The target is the thiamine biosynthesis protein ThiS from Desulfosarcina, or possibly one domain of it, and the binder is a nanobody (VHH).

Target sequence: MVYLDDIAIAWQEGMTVADLLDDVAADYHYAVVKLDGRLVSRPHFASTPVTDGSRIVPLPMIAGG

Starting nanobody, numbered sequentially: QVQLVESGGGLVQAGGSLRLSCAASGSIFSNGIMGWYRQAPGKQRELVAAITFRGSPFYADSVKGRFTISRDNAKNTVYLQMNSLKPGDTAVYYCNLYLFGPIGSEYYWGQGTQVTVSS

Computed backbone of the complex, before any changes:
């Protein structure tokens, strides 16, 4: 499973950050997510794989920093 | 304001079925994960099932094969079909909406609907 915050989502081999976010929302506006404690920016979502058991935290685009 | 209204709870004999519904207010809630949590007396609230906007479901191991989650995005409604109910499924079931908004992630909870499974 892959965890978006505390919500488990089915993991598939070859899944990227972009694949996950496209599954969970029709439109998303995150510029950065935290993947297992490291920051991944939007230009890298499609090229950044997630592994089984990964934890992803979307970060707000507008929150003061 | 996001409001979640659960319905469909009640009393049912073991082996029976119930279908829970949860309607979210407004069309702005198509961008999120909907799900069901439950809490029995004296226990922690636990995730039962969740479903992504595109329809990818997740189930807790304790309900796999017995419960089915689905959503109707045109109605902003999530459903939980509960089959082969057991007394251990007795709990208050809460609808949850996890939104991916431009200013951050937001969690919304319903008031809960009681499900009681008699032996």
């Amino acid at each position: 499973m892959v965890y978006l915050d505390d919500i488990a989502i089915a993991w598939q081999e070859g899944m990227t950050v972009a694949d996950l976010l496209d599954d969970v929302a029709a439109d998303y506006h995150y510029a950065v997510v935290k993947l297992d404690g490291r920051l991944v920016s939007r230009p890298h979502f499609a090229s950044t794989p997630v592994t089984d058991g990964s934890r992803i935290v979307p970060l707000p685009m507008i929150a003061g920093g | 304001q996001v409001q979640l209204v659960e319905s469909g709870g009640g009393l049912v004999q073991a082996g029976g079925s119930l279908r829970l519904s949860c309607a979210a207010s407004g069309s702005i809630f198509s961008n999120g994960i909907m799900g069901w949590y439950r809490q029995a007396p004296g226990k922690q609230r636990e995730l039962v099932a969740a479903i992504t906007f595109r329809g990818s479901p997740f189930y807790a191991d304790s309900v796999k094969g017995r419960f089915t989650i689905s959503r109707d995005n045109a109605k902003n409604t999530v459903y939980l079909q509960m089959n082969s109910l057991k007394p251990g499924d007795t709990a208050v079931y809460y609808c949850n909406l996890y939104l991916f908004g431009p200013i951050g992630s937001e969690y919304y909870w319903g008031q809960g609907t009681q499900v009681t499974v008699s032996s």

The site spans the target's N-terminal residues from M1 to A10, a helix and loop from D22 to Y30, and the stretch from V57 to M61. All structures and effects described here are computed predictions of the interface, not measurements.

Each mutant is compared with the reference, the best design so far, which is initially the starting nanobody. Mutations are always in the binder, and the residues they contact belong to the target.

## Mutant 1

N31Y/F58Y/Y98F changes one residue in each CDR. Their original contacts are unknown because the starting nanobody cannot be placed reliably. The set is predicted to be harmless but no help. The binding mode remains uncertain, and the reference stays.

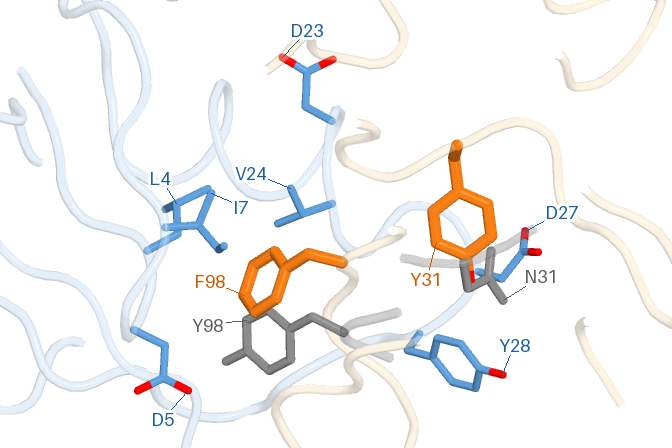
Y98F and N31Y with target L4, D5, I7 and V24; old side chains are gray, new ones orange and target residues blue. Throughout, dashed lines are the polar contacts of just the one model drawn; the text goes by what most predictions agree on, which may be fewer bonds.

## Mutant 2

F53M/I103A/S105F alters CDR2 and CDR3, again without known contacts. Predicted affinity decreases. The mutant has no dependable placement either, so contacts cannot explain the loss.

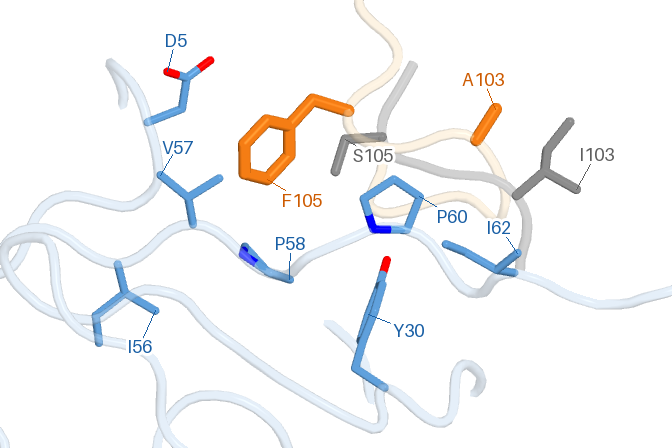
S105F and I103A with target D5, Y30, P58 and P60.

## Mutant 3

G32P/R54E/Y98S replaces three more residues of unknown role. The combination is predicted to be harmful. It stiffens CDR1, reverses a charge and removes a ring, but without a reliable complex the cause is unclear.

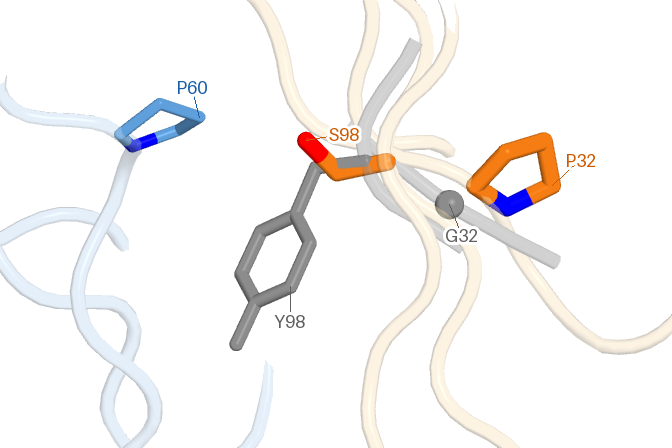
Y98S and G32P with target P60, the old binder laid onto the new pose.

## Mutant 4

F100L/Y107H exchanges two CDR3 aromatics whose contacts are undefined. Predicted affinity increases, and this mutant becomes the reference. A credible complex emerges, with L100 against target L4, V24 and Y30, and H107 against I7. Leucine may fit this hydrophobic patch better than a rigid phenyl ring, although the two mutations are not separated.

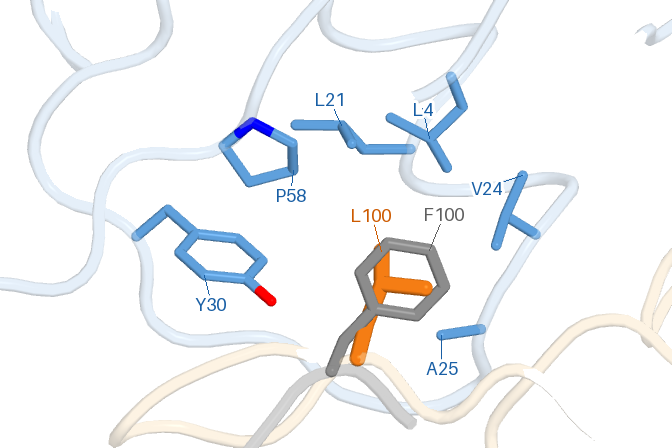
F100L with target L4, V24, A25 and Y30.

## Mutant 5

In F58N/P102V/S105K, the original F58 rests on target M1 and A8, P102 grazes H29 and P60, and S105 hydrogen-bonds to D5. The set is predicted to be helpful and is carried forward.

K105 forms a salt bridge with D5, lies along P60 and hydrogen-bonds to the P58 backbone. V102 meets H29, and N58 keeps M1. Elsewhere, binder F53 gains V24 while Y98 loses L4. Lysine's reach and charge plausibly contribute, since it can pair with the acid while covering nonpolar surface.

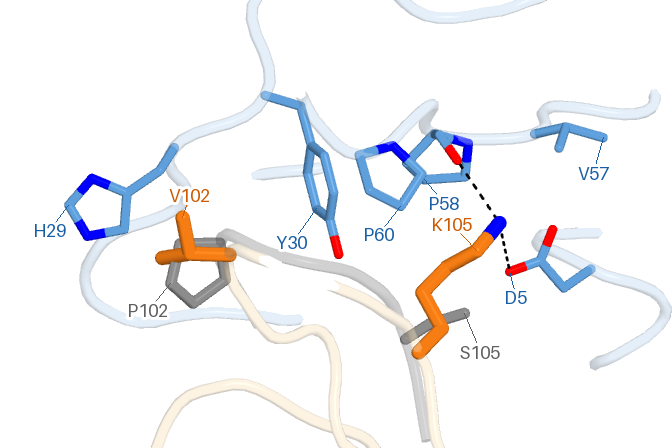
S105K and P102V with target D5, H29, P58 and P60.

## Mutant 6

G32N/S56T changes a glycine that shares a backbone hydrogen bond with target V24 and a serine that bonds to D23. Predicted affinity rises, making this the reference.

Both bonds persist. Binder V102 gains a backbone bond with M61, while N31 loses bonds to the A26 and D27 backbones. The mutated residues' own contacts do not explain the gain, which may reflect a shift in the loops.

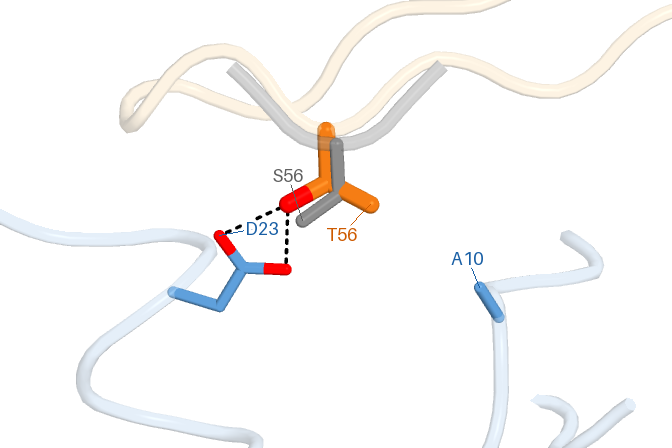
S56T with target A10 and D23.

## Mutant 7

T52L/R54S replaces two CDR2 residues. T52 touches target I9, D23 and V24 and hydrogen-bonds to D23, while R54 bonds to the backbones of D22, D23, A25 and A26. Predicted affinity decreases sharply, and the complex becomes uncertain. Leucine lacks threonine's hydroxyl and serine lacks arginine's reach, so the polar network around the helix end probably fails.

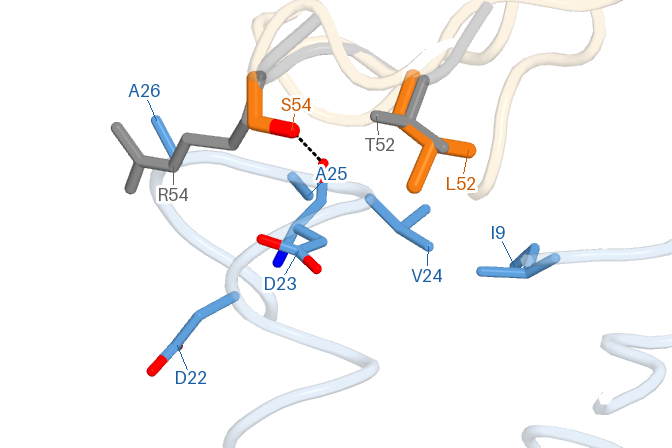
T52L and R54S with target I9 and D22 to A26.

## Mutant 8

In S30H/Y98A/G101D, S30 starts with a backbone bond to target A26, Y98 bonds to D5 and covers I7, and the G101 backbone bonds to Y30. The set is predicted to be very harmful. No reliable placement survives. Removing the tyrosine ring and putting a charge beside the hydrophobic patch are both plausible causes.

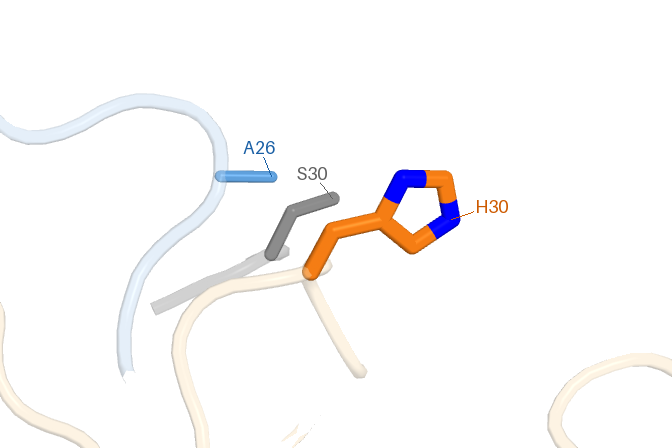
S30H with target A26.

## Mutant 9

I103L/G104P alters two residues that only skim the target, I103 at P60 to I62 and G104 at P60. A large decrease in predicted affinity follows, and the binding mode is lost. Such light contacts explain little, but proline may forbid a backbone shape that CDR3 needs.

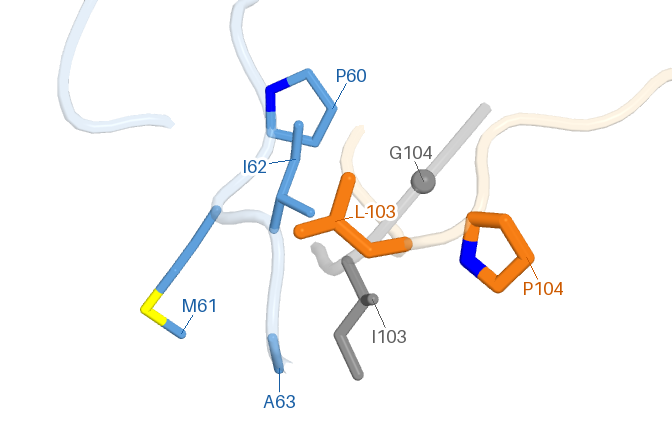
I103L and G104P with target P60 to A63, the mutant laid onto the earlier pose.

## Mutant 10

R54F/Y98N replaces the arginine that bonds along target D22 to A26 and the tyrosine at D5 and I7. The pair is predicted to be strongly harmful, leaving no trustworthy complex. Phenylalanine offers no side-chain hydrogen bonds and asparagine little nonpolar surface, so two anchors probably weaken together.

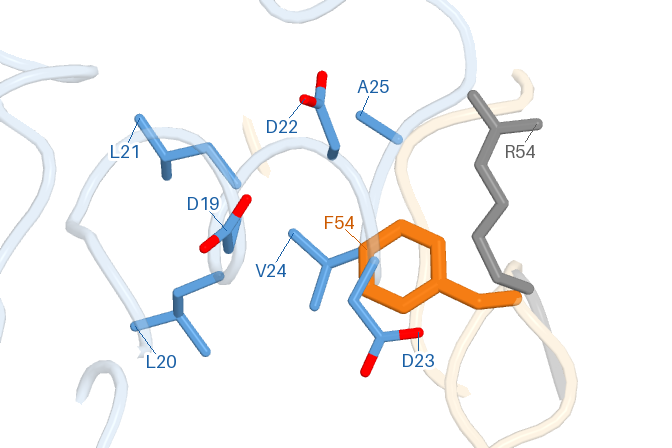
R54F with target D22 to A25, the mutant laid onto the earlier pose.

## Mutant 11

In N32S/T52S/V102F, N32 has a backbone bond to target V24, T52 bridges I9, D23 and V24, and V102 touches H29 and bonds to the M61 backbone. Predicted affinity decreases.

S32 keeps its bond. S52 still bonds to D23 but loses I9 and V24, suggesting that threonine's methyl group is useful. F102 touches H29 and M61 but gives up the backbone bond, another possible cost.

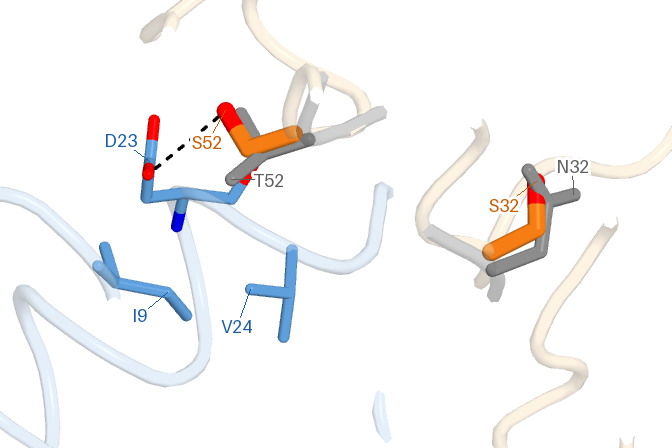
T52S and N32S with target I9, D23 and V24.

## Mutant 12

R54E/N58S/H107F changes R54 at the target's helix end, N58 at M1 and the A8 backbone, and H107 at I7. Predicted affinity falls steeply, and the nanobody can no longer be placed reliably. Glutamate is a likely contributor, since it cannot donate arginine's hydrogen bonds and would sit near acidic D22 and D23.

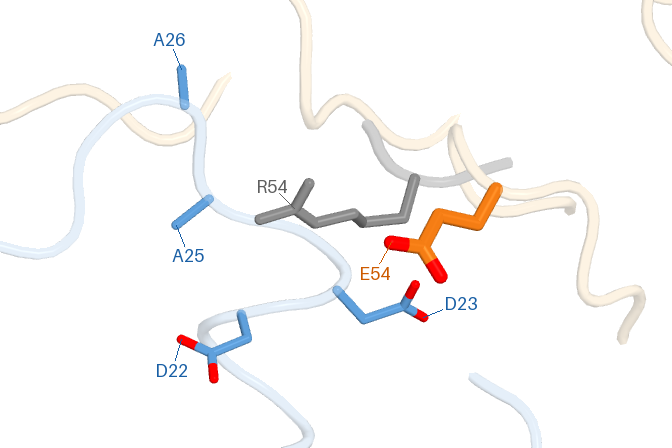
R54E with target D22, D23, A25 and A26.

## Mutant 13

In F29D/N31G/G104K, F29 has no persistent target contact, N31 lies against A25, and G104 brushes P60. These mutations are predicted to be helpful and enter the reference.

D29 remains off the target, G31 and K104 touch it only lightly, and binder S30 loses its bond to A26. The contacts do not account for the improvement. Position 104 evidently need not be glycine.

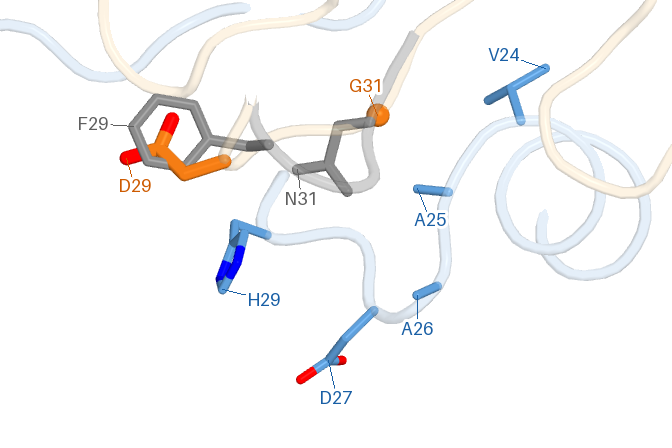
N31G and F29D with target V24 to D27 and H29.

## Mutant 14

In F53W/G101S/K105P, F53 covers target V24 to A26 and bonds to the D23 backbone, G101 bonds to Y30, and K105 engages D5, P58 and P60. Predicted affinity decreases greatly.

W53 keeps the same contacts, but S101 loses the Y30 bond and P105 loses the salt bridge and the P58 bond. Binder R54 releases A25 and A26, and L100 no longer packs against Y30. New contacts from S30 and H107 do not compensate. The damage probably begins in CDR3.

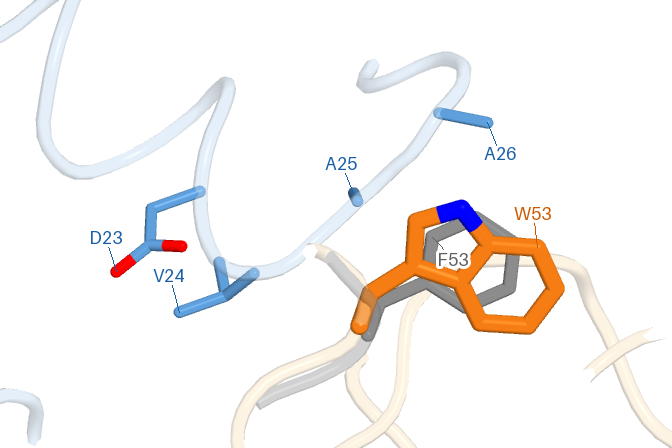
F53W with target D23 to A26.

## Mutant 15

I33R/Y98E/L100T replaces I33 on target I7 and V24, Y98 on D5 and I7, and L100 on L4, V24 and Y30. The set is predicted to be severely harmful, and the placement becomes unreliable. Charged and polar groups probably cannot cover this hydrophobic surface, and E98 may also repel D5.

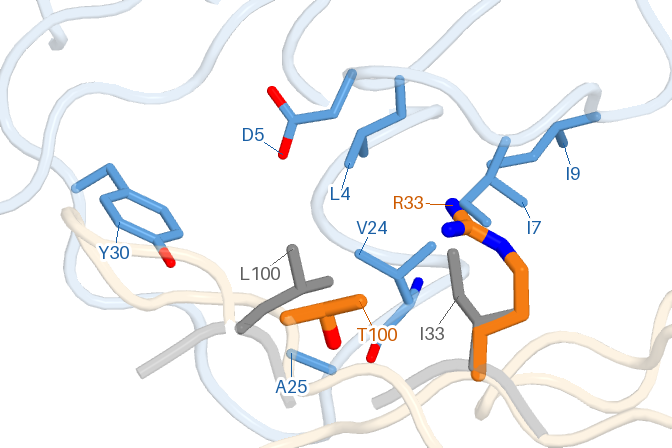
L100T and I33R with target L4, I7, V24 and Y30, the mutant laid onto the earlier pose.

## Mutant 16

L100F/G101A/V102D changes L100 in the hydrophobic patch, the L100 and G101 positions that bond to target Y30, and V102 at H29 and M61. Predicted affinity drops markedly.

F100 retains the nonpolar contacts, but both Y30 bonds and the M61 bond disappear, and D102 only grazes P60. Binder I33, F53 and I103 also lose contacts, although S30 gains A26. Added bulk and charge may displace the loop.

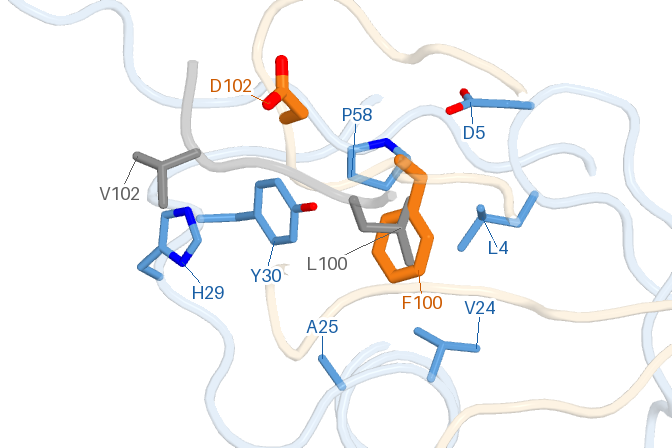
L100F and V102D with target L4, V24, H29 and Y30.

## Mutant 17

I33D/R54N/V102H alters the residues that contact target I7 and V24, the helix end, and H29 and M61, respectively. Predicted affinity decreases substantially, with no dependable complex. Aspartate likely suits the nonpolar surface poorly, and asparagine may be too short to reproduce arginine's bonds.

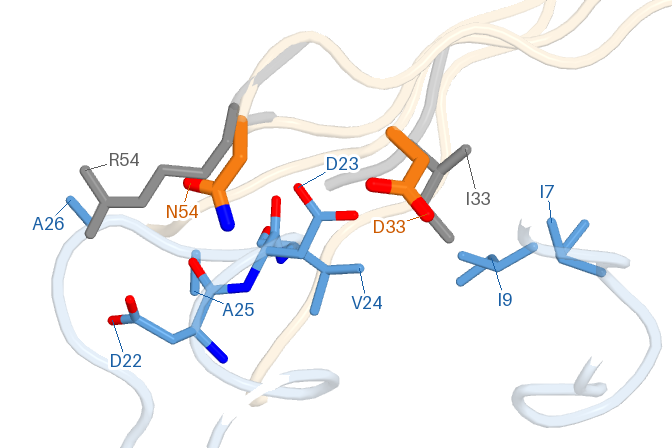
R54N and I33D with target I7 and D22 to A26, the mutant laid onto the earlier pose.

## Mutant 18

G31W/F53L replaces a glycine that skims target V24 and A25 and the ring covering V24 to A26. The pair is predicted to be very harmful.

W31 finds no lasting contact, and L53 keeps only A25, losing the D23 backbone bond. Binder R54 loses A25 and A26, and I103 loses M61. An aromatic ring at 53 may help seat CDR2, though the bulk of W31 could also interfere.

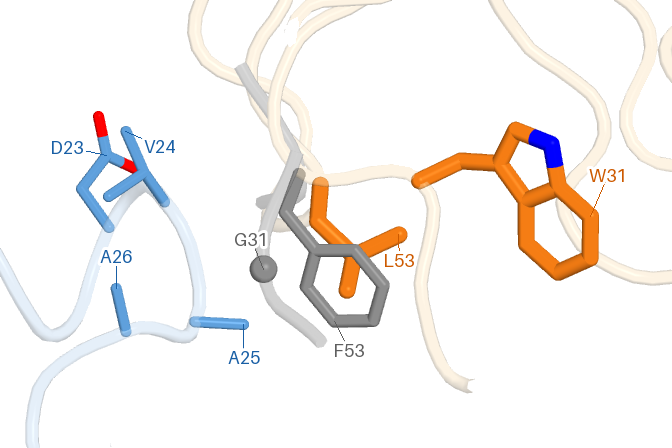
F53L and G31W with target D23 to A26.

## Mutant 19

I33Y/N58Y replaces I33 on target I7 and V24, and N58, which touches M1 and bonds to the A8 backbone. The decrease in predicted affinity is large.

Y33 adds I9 and takes over the A8 bond, while Y58 keeps only M1. Binder L100 and H107 gain contacts, but F53 loses V24 and A25, and R54 loses A25. The larger rings may push CDR2 away from the helix end, outweighing the additions.

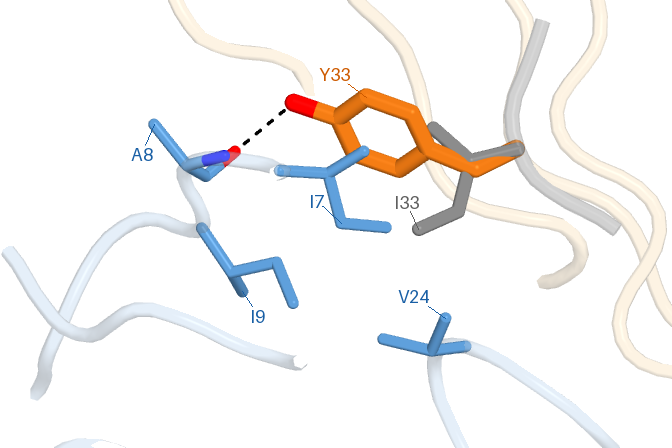
I33Y with target I7, A8, I9 and V24.

## What the target wants

The best design is mutant 13, which carries F29D/N31G/G32N/S56T/F58N/F100L/P102V/G104K/S105K/Y107H. Its modelled interface is confident, and its predicted affinity is far above that of the start.

Final sequence: QVQLVESGGGLVQAGGSLRLSCAASGSIDSGNIMGWYRQAPGKQRELVAAITFRGTPNYADSVKGRFTISRDNAKNTVYLQMNSLKPGDTAVYYCNLYLLGVIKKEHYWGQGTQVTVSS

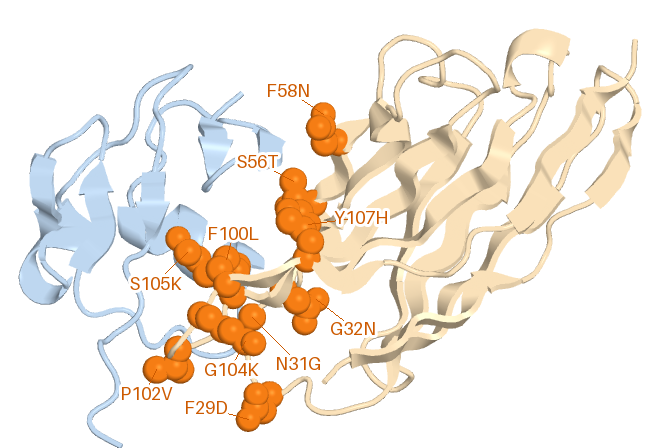
The final complex, with the target pale blue, the binder pale orange and the changed side chains as orange spheres.

Because mutations always come in groups, individual preferences are inferences. The predictions favor medium aliphatic side chains, binder I33 and L100, on the target's L4, I7, V24 and Y30 patch. At the helix end they favor hydroxyl-bearing T52 and T56 beside D23, aromatic F53 over V24 to A26, and R54 as a long hydrogen-bond donor to the backbone. Target D5 is well served by binder Y98 and the positive charge of K105, and M1 and A8 by the compact, polar N58.

The predictions also favor preserving backbone hydrogen bonds, from binder N32 to V24, from L100 and G101 to Y30, and from V102 to M61. They argue against charges at binder positions 33, 98, 101 and 102, replacement of R54, proline at 104 or 105, and added bulk at 31, 33 or 58.